Substitutions in a minibinder against a DUF721 domain-containing protein

The target was a DUF721 domain-containing protein from Comamonadaceae.

Target sequence: MTRRQPSVTLLQASQNNVSLAKLMALNRASKARLDAIFPLIPDMLRPNVIAGPLDDGVWCLLLSNTTTAAKLRQLVPAFEAHLRVKGLDVRSIRLKISGSSRPGR

Starting minibinder, 90 residues: SLEEIEELKEEIRELLREIERKLRKLRRLGFAEEFYELFGDFYEMVKRMYEGEEEEEEEDDEEWNERYGEFAVKNLKAIIEVMEMVLEAQ

The predicted pose of the binder on its target:
Amino acid sequence: MTRRQPSVTLLQASQNNVSLAKLMALNRASKARLDAIFPLIPDMLRPNVIAGPLDDGVWCLLLSNTTTAAKLRQLVPAFEAHLRVKGLDVRSIRLKISGSSRPGR
Amino acid sequence: SLEEIEELKEEIRELLREIERKLRKLRRLGFAEEFYELFGDFYEMVKRMYEGEEEEEEEDDEEWNERYGEFAVKNLKAIIEVMEMVLEAQ
Repeated sequence: MTRRQPSVTLLQASQNNVSLAKLMALNRASKARLDAIFPLIPDMLRPNVIAGPLDDGVWCLLLSNTTTAAKLRQLVPAFEAHLRVKGLDVRSIRLKISGSSRPGR
Repeated sequence: SLEEIEELKEEIRELLREIERKLRKLRRLGFAEEFYELFGDFYEMVKRMYEGEEEEEEEDDEEWNERYGEFAVKNLKAIIEVMEMVLEAQ
């Protein structure tokens, strides 16, 4: 019979790791920005958009295909304006096509 | 440089494979759920960026790609260290 119990949990092992704390904060900040612009994304495109890296004010969106990228590129100025109103400013939005198995079009 | 970016991509892929192996061990011990709560979003994002099919169409973003690649390596290594501490404590 195997007992389930950690002598040290992942959270405990992570507590004093400044790098991972910063990573987790940046991930939350990226997801907050996607949440903020989500209503501006056409319903049919929403499944193709994932929050990506946020670094030095450059916010990346990961997109499933080229069609989504082309459509969202037209909306980027609106995204930037909306984020500014919400106090979630970005210096720029970078669109990257990084899908799992969906071919780009 | 493009050469440095390709080297970073290879290193990231190796680190991702190592994380996957340790994650399988954590899963057998019942700790995989905590991994996904803490690091799952980052882990899946990096996998999507570096293990997927054709992902990049803007070559003039070399500096950003290099900087982010270094950031990813640093944090993947930190995650591995944390996972090792947990696994060794068992």

All structures and binding outcomes given here came from computed predictions of the interface, and none was measured.

The first design carried M49H/R67K/A78L, and its complex was predicted to be looser than that of the starting binder, the initial baseline. M49 had rested on target P53 and L62, whereas the more polar histidine traded L62 for K96. K67 formed a salt bridge with target D56. L78 reached target N17 as well as L20, but binder I79 lost L20. The lost hydrophobic contacts may have outweighed the gains, and the baseline was kept.

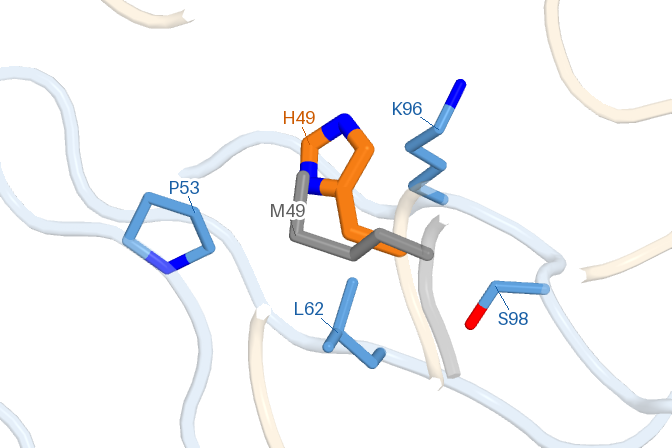
M49H beside target P53, L62, K96 and S98, with the old side chain in gray, the new one in orange and target residues in blue. Throughout, dashed lines are the polar contacts of just the one model drawn; some don't hold up in repeat predictions, and the text doesn't count them.

According to the structural model, E34D/E57D/F71K increased binding. In helix 3, F71 had lain against target L23 and L26, while the lysine formed a salt bridge with target D55. The shorter D34 stayed against target L10 but gave up the glutamate's hydrogen bonds to the backbone of L10 and L11. D57 only grazed the target. The new charge pair was a plausible, though not isolated, source of the gain, and this design became the baseline.

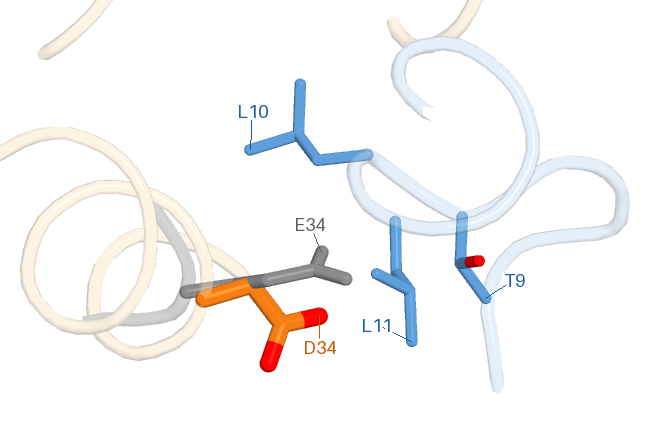
E34D beside target T9, L10 and L11.

The variant F42L/N65Y/M83L/V86R had a far lower predicted affinity than the baseline. V86 had lain against target T9 and L10. Arginine kept only L10, bringing a charge to a hydrophobic patch, and nearby binder A89 lost target V8. Y65 gave up the asparagine's hydrogen bond to target R94. L42 kept target L23 and added N27, while position 83 remained peripheral. The loss could not be assigned to one substitution.

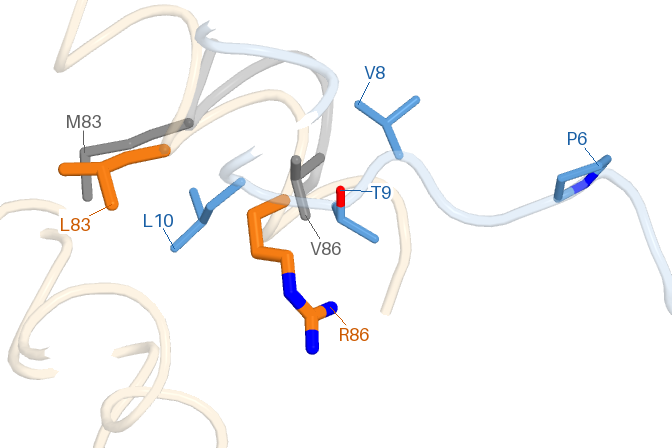
V86R and M83L with target P6, V8, T9 and L10.

With L26M/F31V/N75L/V82A, the modelled interaction was undermined. The small V31 lost the phenylalanine's contact with target P6, and L75 placed a nonpolar group against target S19 as well as L23. M26 stayed marginal. A82 kept target A13 but no longer reached L20, while binder F35 and F39 gained contact with target L10. The contacts did not single out a cause.

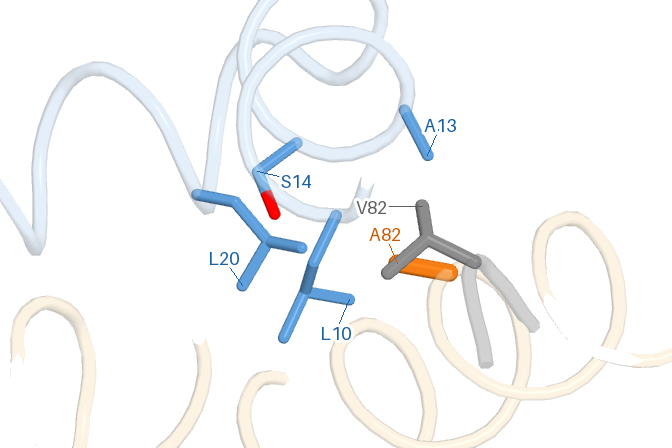
V82A among target L10, A13, S14 and L20.

Relative to the baseline, Y68I/V82A/Q90N made the predicted interaction neither stronger nor weaker. I68 retained the tyrosine's contact with target P53 and added D55, and the terminal N90 hydrogen-bonded to the backbone of target S7 and V8. Alanine at 82 again coincided with binder F35 and F39 meeting target L10. Binder W64 lost target P53 and I79 lost target L20, so gains and losses may have cancelled. The baseline was unchanged.

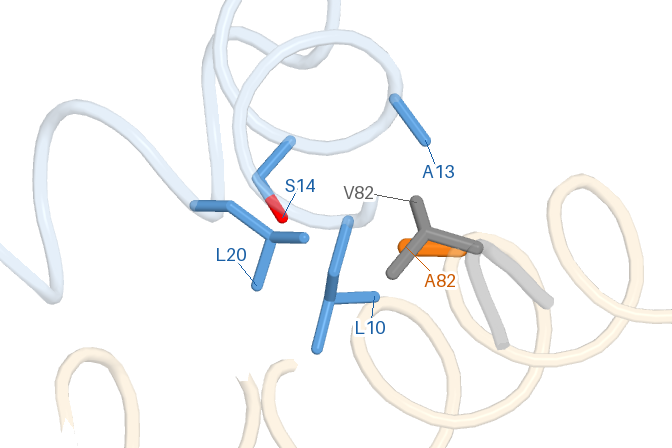
V82A with target L10, A13, S14 and L20 drawn around it.

When L38K/F42L/E55R/E56P was introduced, predicted binding declined. In helix 2, L38 had touched target L10, L11 and M24, but lysine retained only L11. A charged side chain probably suited this nonpolar cluster poorly. L42 still met target L23, and the loop residues R55 and P56 lay at target I97, the proline only lightly.

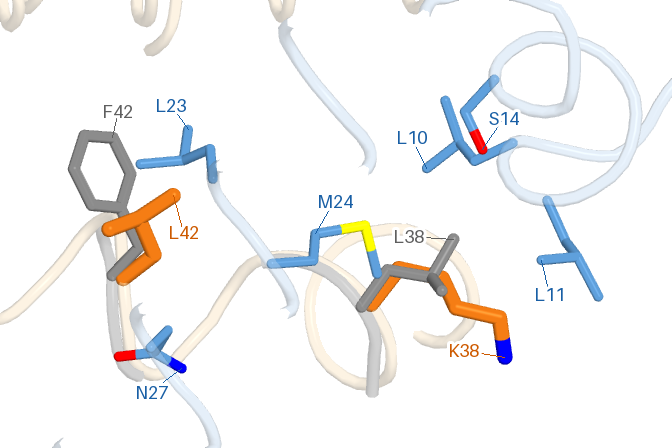
L38K and F42L near target L10, L11, L23 and M24.

The complex formed with L2K/W64Y/Y68I was predicted to be about as tight as the baseline complex. Position 2 made no lasting contact with the target. Y64 kept the tryptophan's contact with target R94 and exchanged P53 for V58, while I68 covered target P53 and D55. This part of helix 3 appeared to accept smaller side chains, but the substitutions were not carried forward.

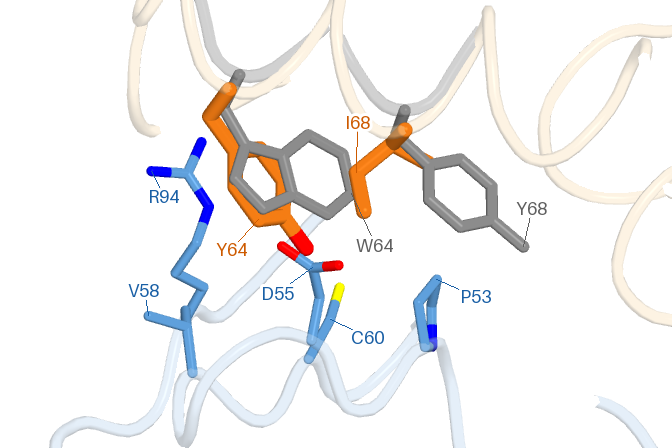
W64Y and Y68I with target P53, D55, V58, C60 and R94.

In the structural model, F35N/D41S/N75F greatly decreased binding. S41 hydrogen-bonded to target N27 but lacked the charge for the aspartate's salt bridge with target K31. N35 put a polar amide against target L10. The bulky F75 extended from target L23 to L20, while the binder shifted and its F39 lost target L20 and M24. Crowding by the new ring and loss of the charge pair were both possible causes.

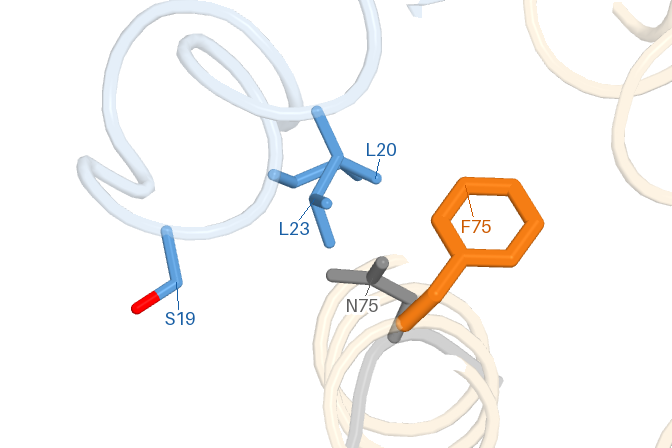
N75F beside target S19, L20 and L23.

Predicted affinity for the variant E6R/W64Y/I79L/V82A was higher than for the baseline. Position 6 lay away from the target, and Y64 kept target R94 while losing P53. L79 and A82 both drew back from target L20, whereas binder F35 gained target L10 and F39 gained L10 and S14. A small residue at 82 may have let the target settle against these rings. However, V82A and W64Y had each appeared earlier without a net gain, so the credit belonged to the combination, which became the baseline.

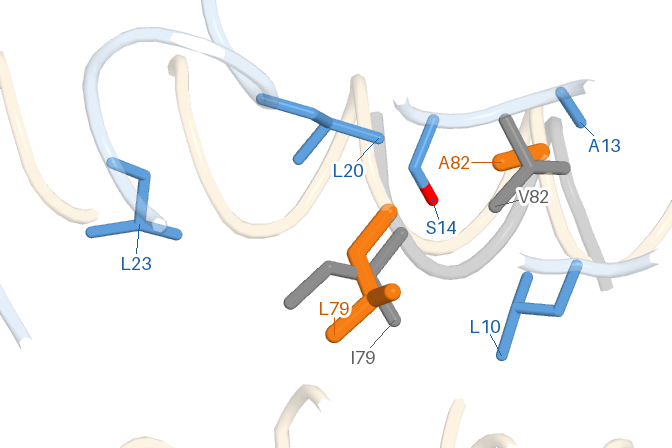
V82A and I79L with target L10, A13, S14, L20 and L23.

L29F/Y64W/R67Y/A78S left the modelled interaction undisturbed. The restored tryptophan touched target P53 and C60 in addition to R94. Y67 replaced the arginine's salt bridge to target D55 with a hydrogen bond, S78 stayed against target L20, and F29 only brushed target R4. The larger ring at 64 brought no evident advantage in this combination, and the baseline stood.

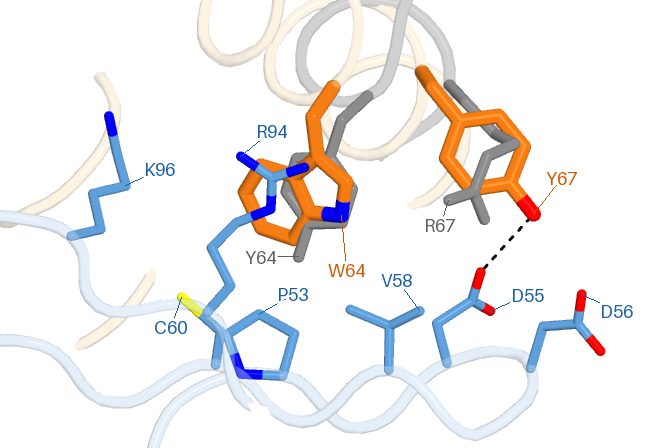
Y64W and R67Y near target P53, D55, C60 and R94.

Compared with the baseline, F31L/D61Y/K71H/A82L made the predicted interaction weaker. L31 lost the phenylalanine's contacts with target R4, Q5 and P6, and the largely uncharged H71 lost the salt bridge to target D55. Y61 rested on target R94. L82 reached beyond target A13 to S14 and L20, but the binder shifted and its F35 and F39 lost target L10. This fitted the idea that bulk at 82 kept the target from those rings.

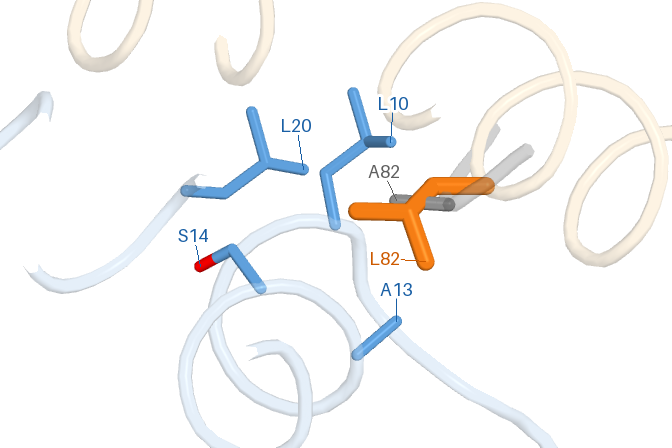
A82L among target L10, A13, S14 and L20.

When E55D/Y68L/K71R was introduced, predicted binding held steady. R71 preserved the lysine's salt bridge with target D55, although it also approached the like charge of target K22. L68 replaced tyrosine against target P53, again suggesting that an aliphatic side chain sufficed there. Binder position 55 remained at the fringe of the interface. The baseline was retained.

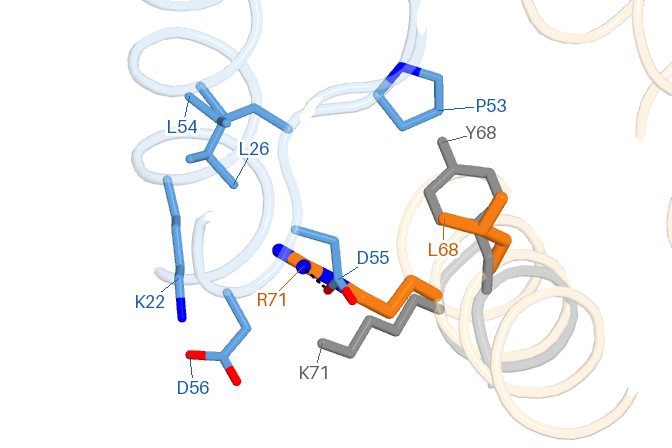
K71R and Y68L with target K22, P53 and D55.

The complex with D34N/R48A/L79K/V86L was predicted to be far looser than the baseline complex. No reliable binding arrangement emerged, so the new contacts could not be read. In the baseline, R48 had lain along target I50, S98 and G99 and hydrogen-bonded to target S64 and the S98 backbone, which alanine could not reproduce. L79K placed a charge near target L20, and the other substitutions altered neighbours of target L10. Any of these could have contributed.

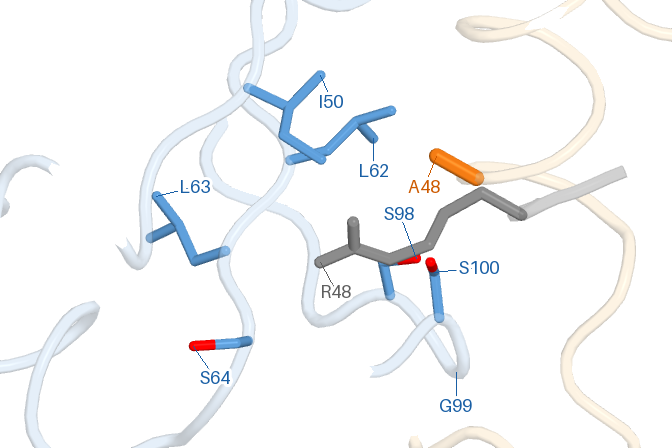
R48A with target I50, S64, S98 and G99.

According to the structural model, L29T/L38M/R48H decreased binding. H48 retained target I50 and S98, with a backbone hydrogen bond to the latter, but lost G99 and the hydrogen bond to S64. M38 kept the same partners as leucine, and position 29 remained out of contact. Binder F31 moved from target R4, Q5 and P6 to L10. The shorter reach and weaker charge of histidine offered one possible explanation.

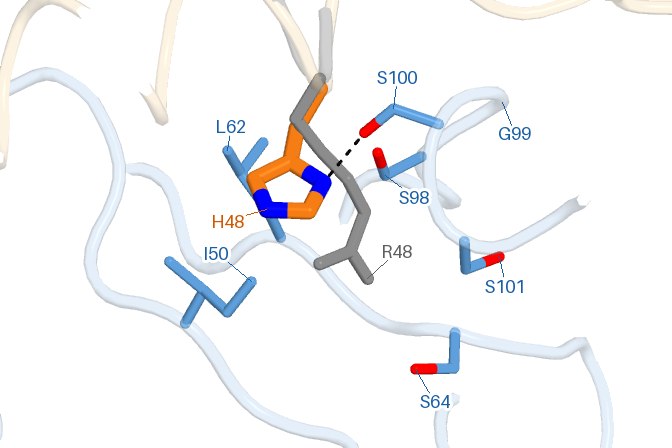
R48H with target I50, S64, S98 and G99.

The variant L38A/E59R/R67S/Y68W had a lower predicted affinity than the baseline. A38 kept target L10 but was too short to reach L11 and M24, and S67 lost the arginine's salt bridge with target D55. W68 touched target D55 as well as P53, and position 59 made no contact. The extra aromatic surface apparently did not make up for the two shortened side chains.

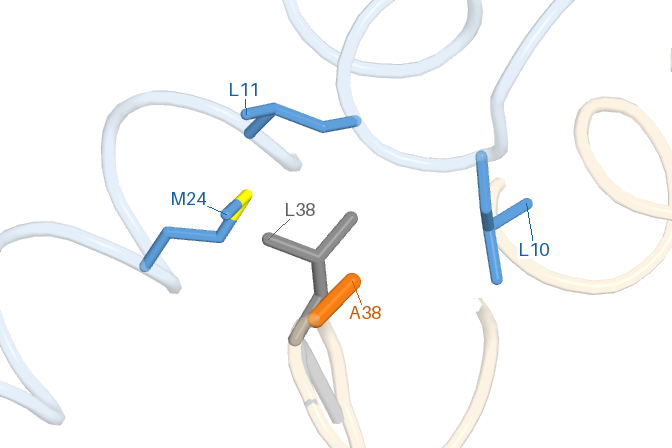
L38A beside target L10, L11 and M24.

With F39W/L79V/A82W, the predicted interaction was undermined. W39 kept target S14, L20, L23 and M24 but lost L10, and V79 remained marginal. W82 gave up target A13 for L10, S14 and L20 and hydrogen-bonded to the L10 backbone. Binder F31 also left target R4, Q5 and P6 for L10. The two large rings probably overfilled a space that phenylalanine and alanine had fitted.

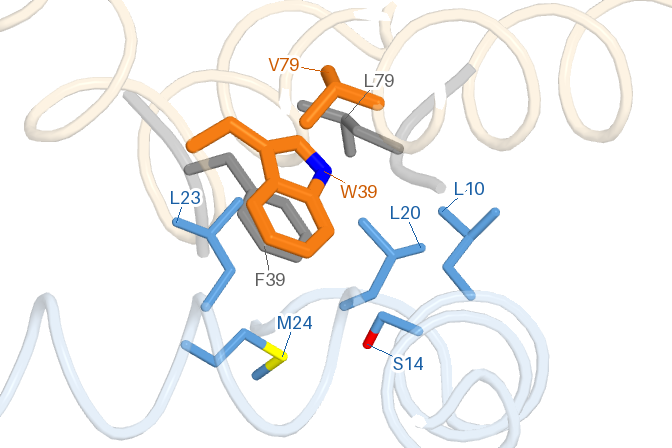
F39W and L79V with target L10, S14, L20, L23 and M24.

Relative to the baseline, L29Q/E58I/R67Y left the predicted strength of the interaction about the same. Y67 again hydrogen-bonded to target D55 in place of the salt bridge, suggesting that a neutral donor of sufficient length could serve there. Q29 gained a backbone hydrogen bond with target R4, and the loop residue I58 met target I97. These peripheral additions gave no net gain and were not kept.

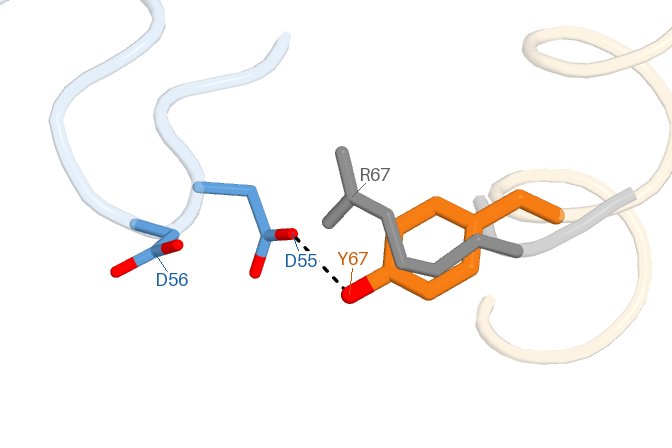
R67Y beside target D55 and D56.

On introduction of F31L/R48K/E53G, predicted binding held steady. L31 again lost target R4, Q5 and P6. K48 kept target I50 but none of the arginine's hydrogen bonds, and G53 only skimmed target G99. The contacts did not explain why so much could be lost without cost. Neither the ring at 31 nor the hydrogen bonds at 48 appeared essential, although the baseline was kept.

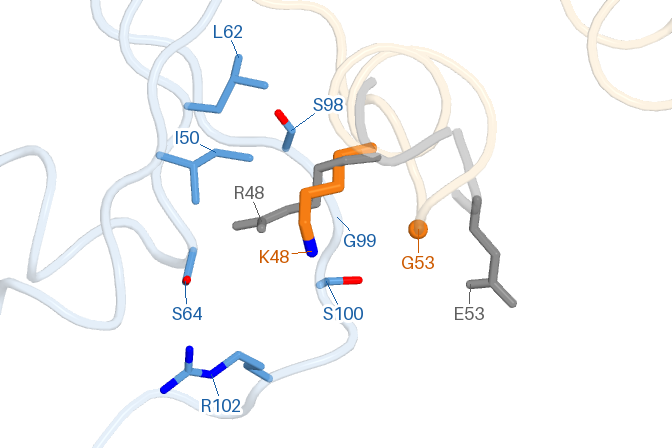
R48K and E53G near target I50, S64, S98 and G99.

The complex formed with D34M/F42V/E53Y was predicted to be looser than the baseline complex. M34 had only slight contact with target L10, against which the aspartate had rested, and position 53 stayed clear of the target. V42 touched target M24 and N27 in addition to L23, but the binder shifted and its F31 lost target R4, Q5 and P6. Removing the ring at 42 may have changed how helix 2 was seated.

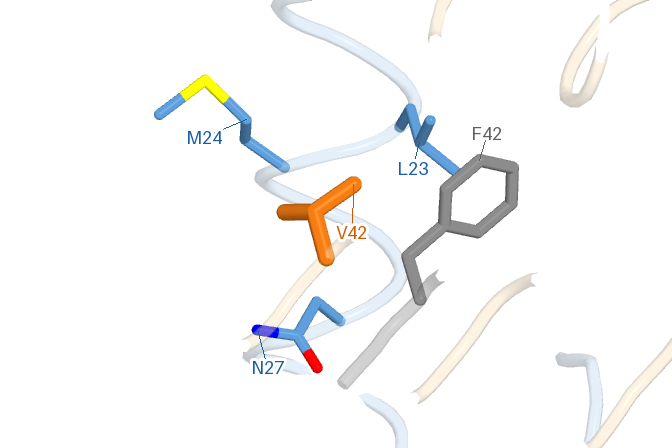
F42V beside target L23, M24 and N27.

The best design overall was the ninth, which combined E34D/E57D/F71K with E6R/W64Y/I79L/V82A. Its interface was modelled with confidence, and it was predicted to bind far better than the starting binder.

Final sequence: SLEEIRELKEEIRELLREIERKLRKLRRLGFAEDFYELFGDFYEMVKRMYEGEEEEDEEDDEEYNERYGEKAVKNLKALIEAMEMVLEAQ

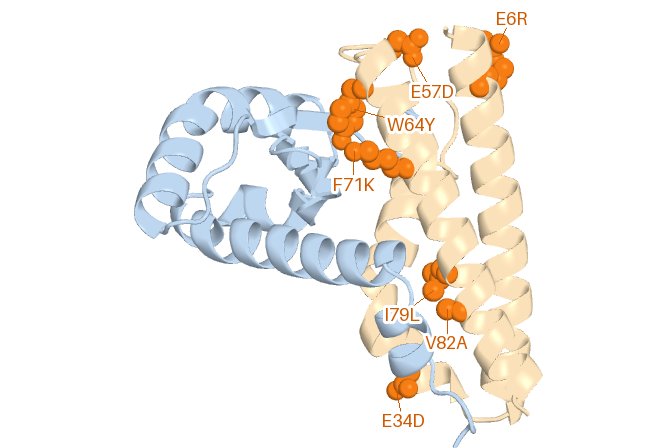
The whole final complex, with the target in pale blue, the binder in pale orange and side chains that differ from the start as orange spheres.

Overall, the predictions favored a hydrophobic face on helix 2, with F35, L38, F39 and F42 covering target L10, L11, L20, L23 and M24. On helix 3 they favored a small alanine at 82 against target A13 and a compact valine at 86 against target L10. Binder M45, M49 and Y68 covered target P53, with isoleucine or leucine also tolerated at 68 and either tyrosine or tryptophan at 64 beside target R94.

Around this core, the predictions favored lysine or arginine at 71 and arginine or tyrosine at 67 for target D55, aspartate at 41 for target K31, and a long basic side chain at 48 along target I50. They disfavored designs that put charge at 38, 79 or 86, shortened 38, 42 or 48, enlarged 39 or 82, or replaced N75 with a large hydrophobic residue. Because every design combined several substitutions, these preferences remained inferences about individual positions.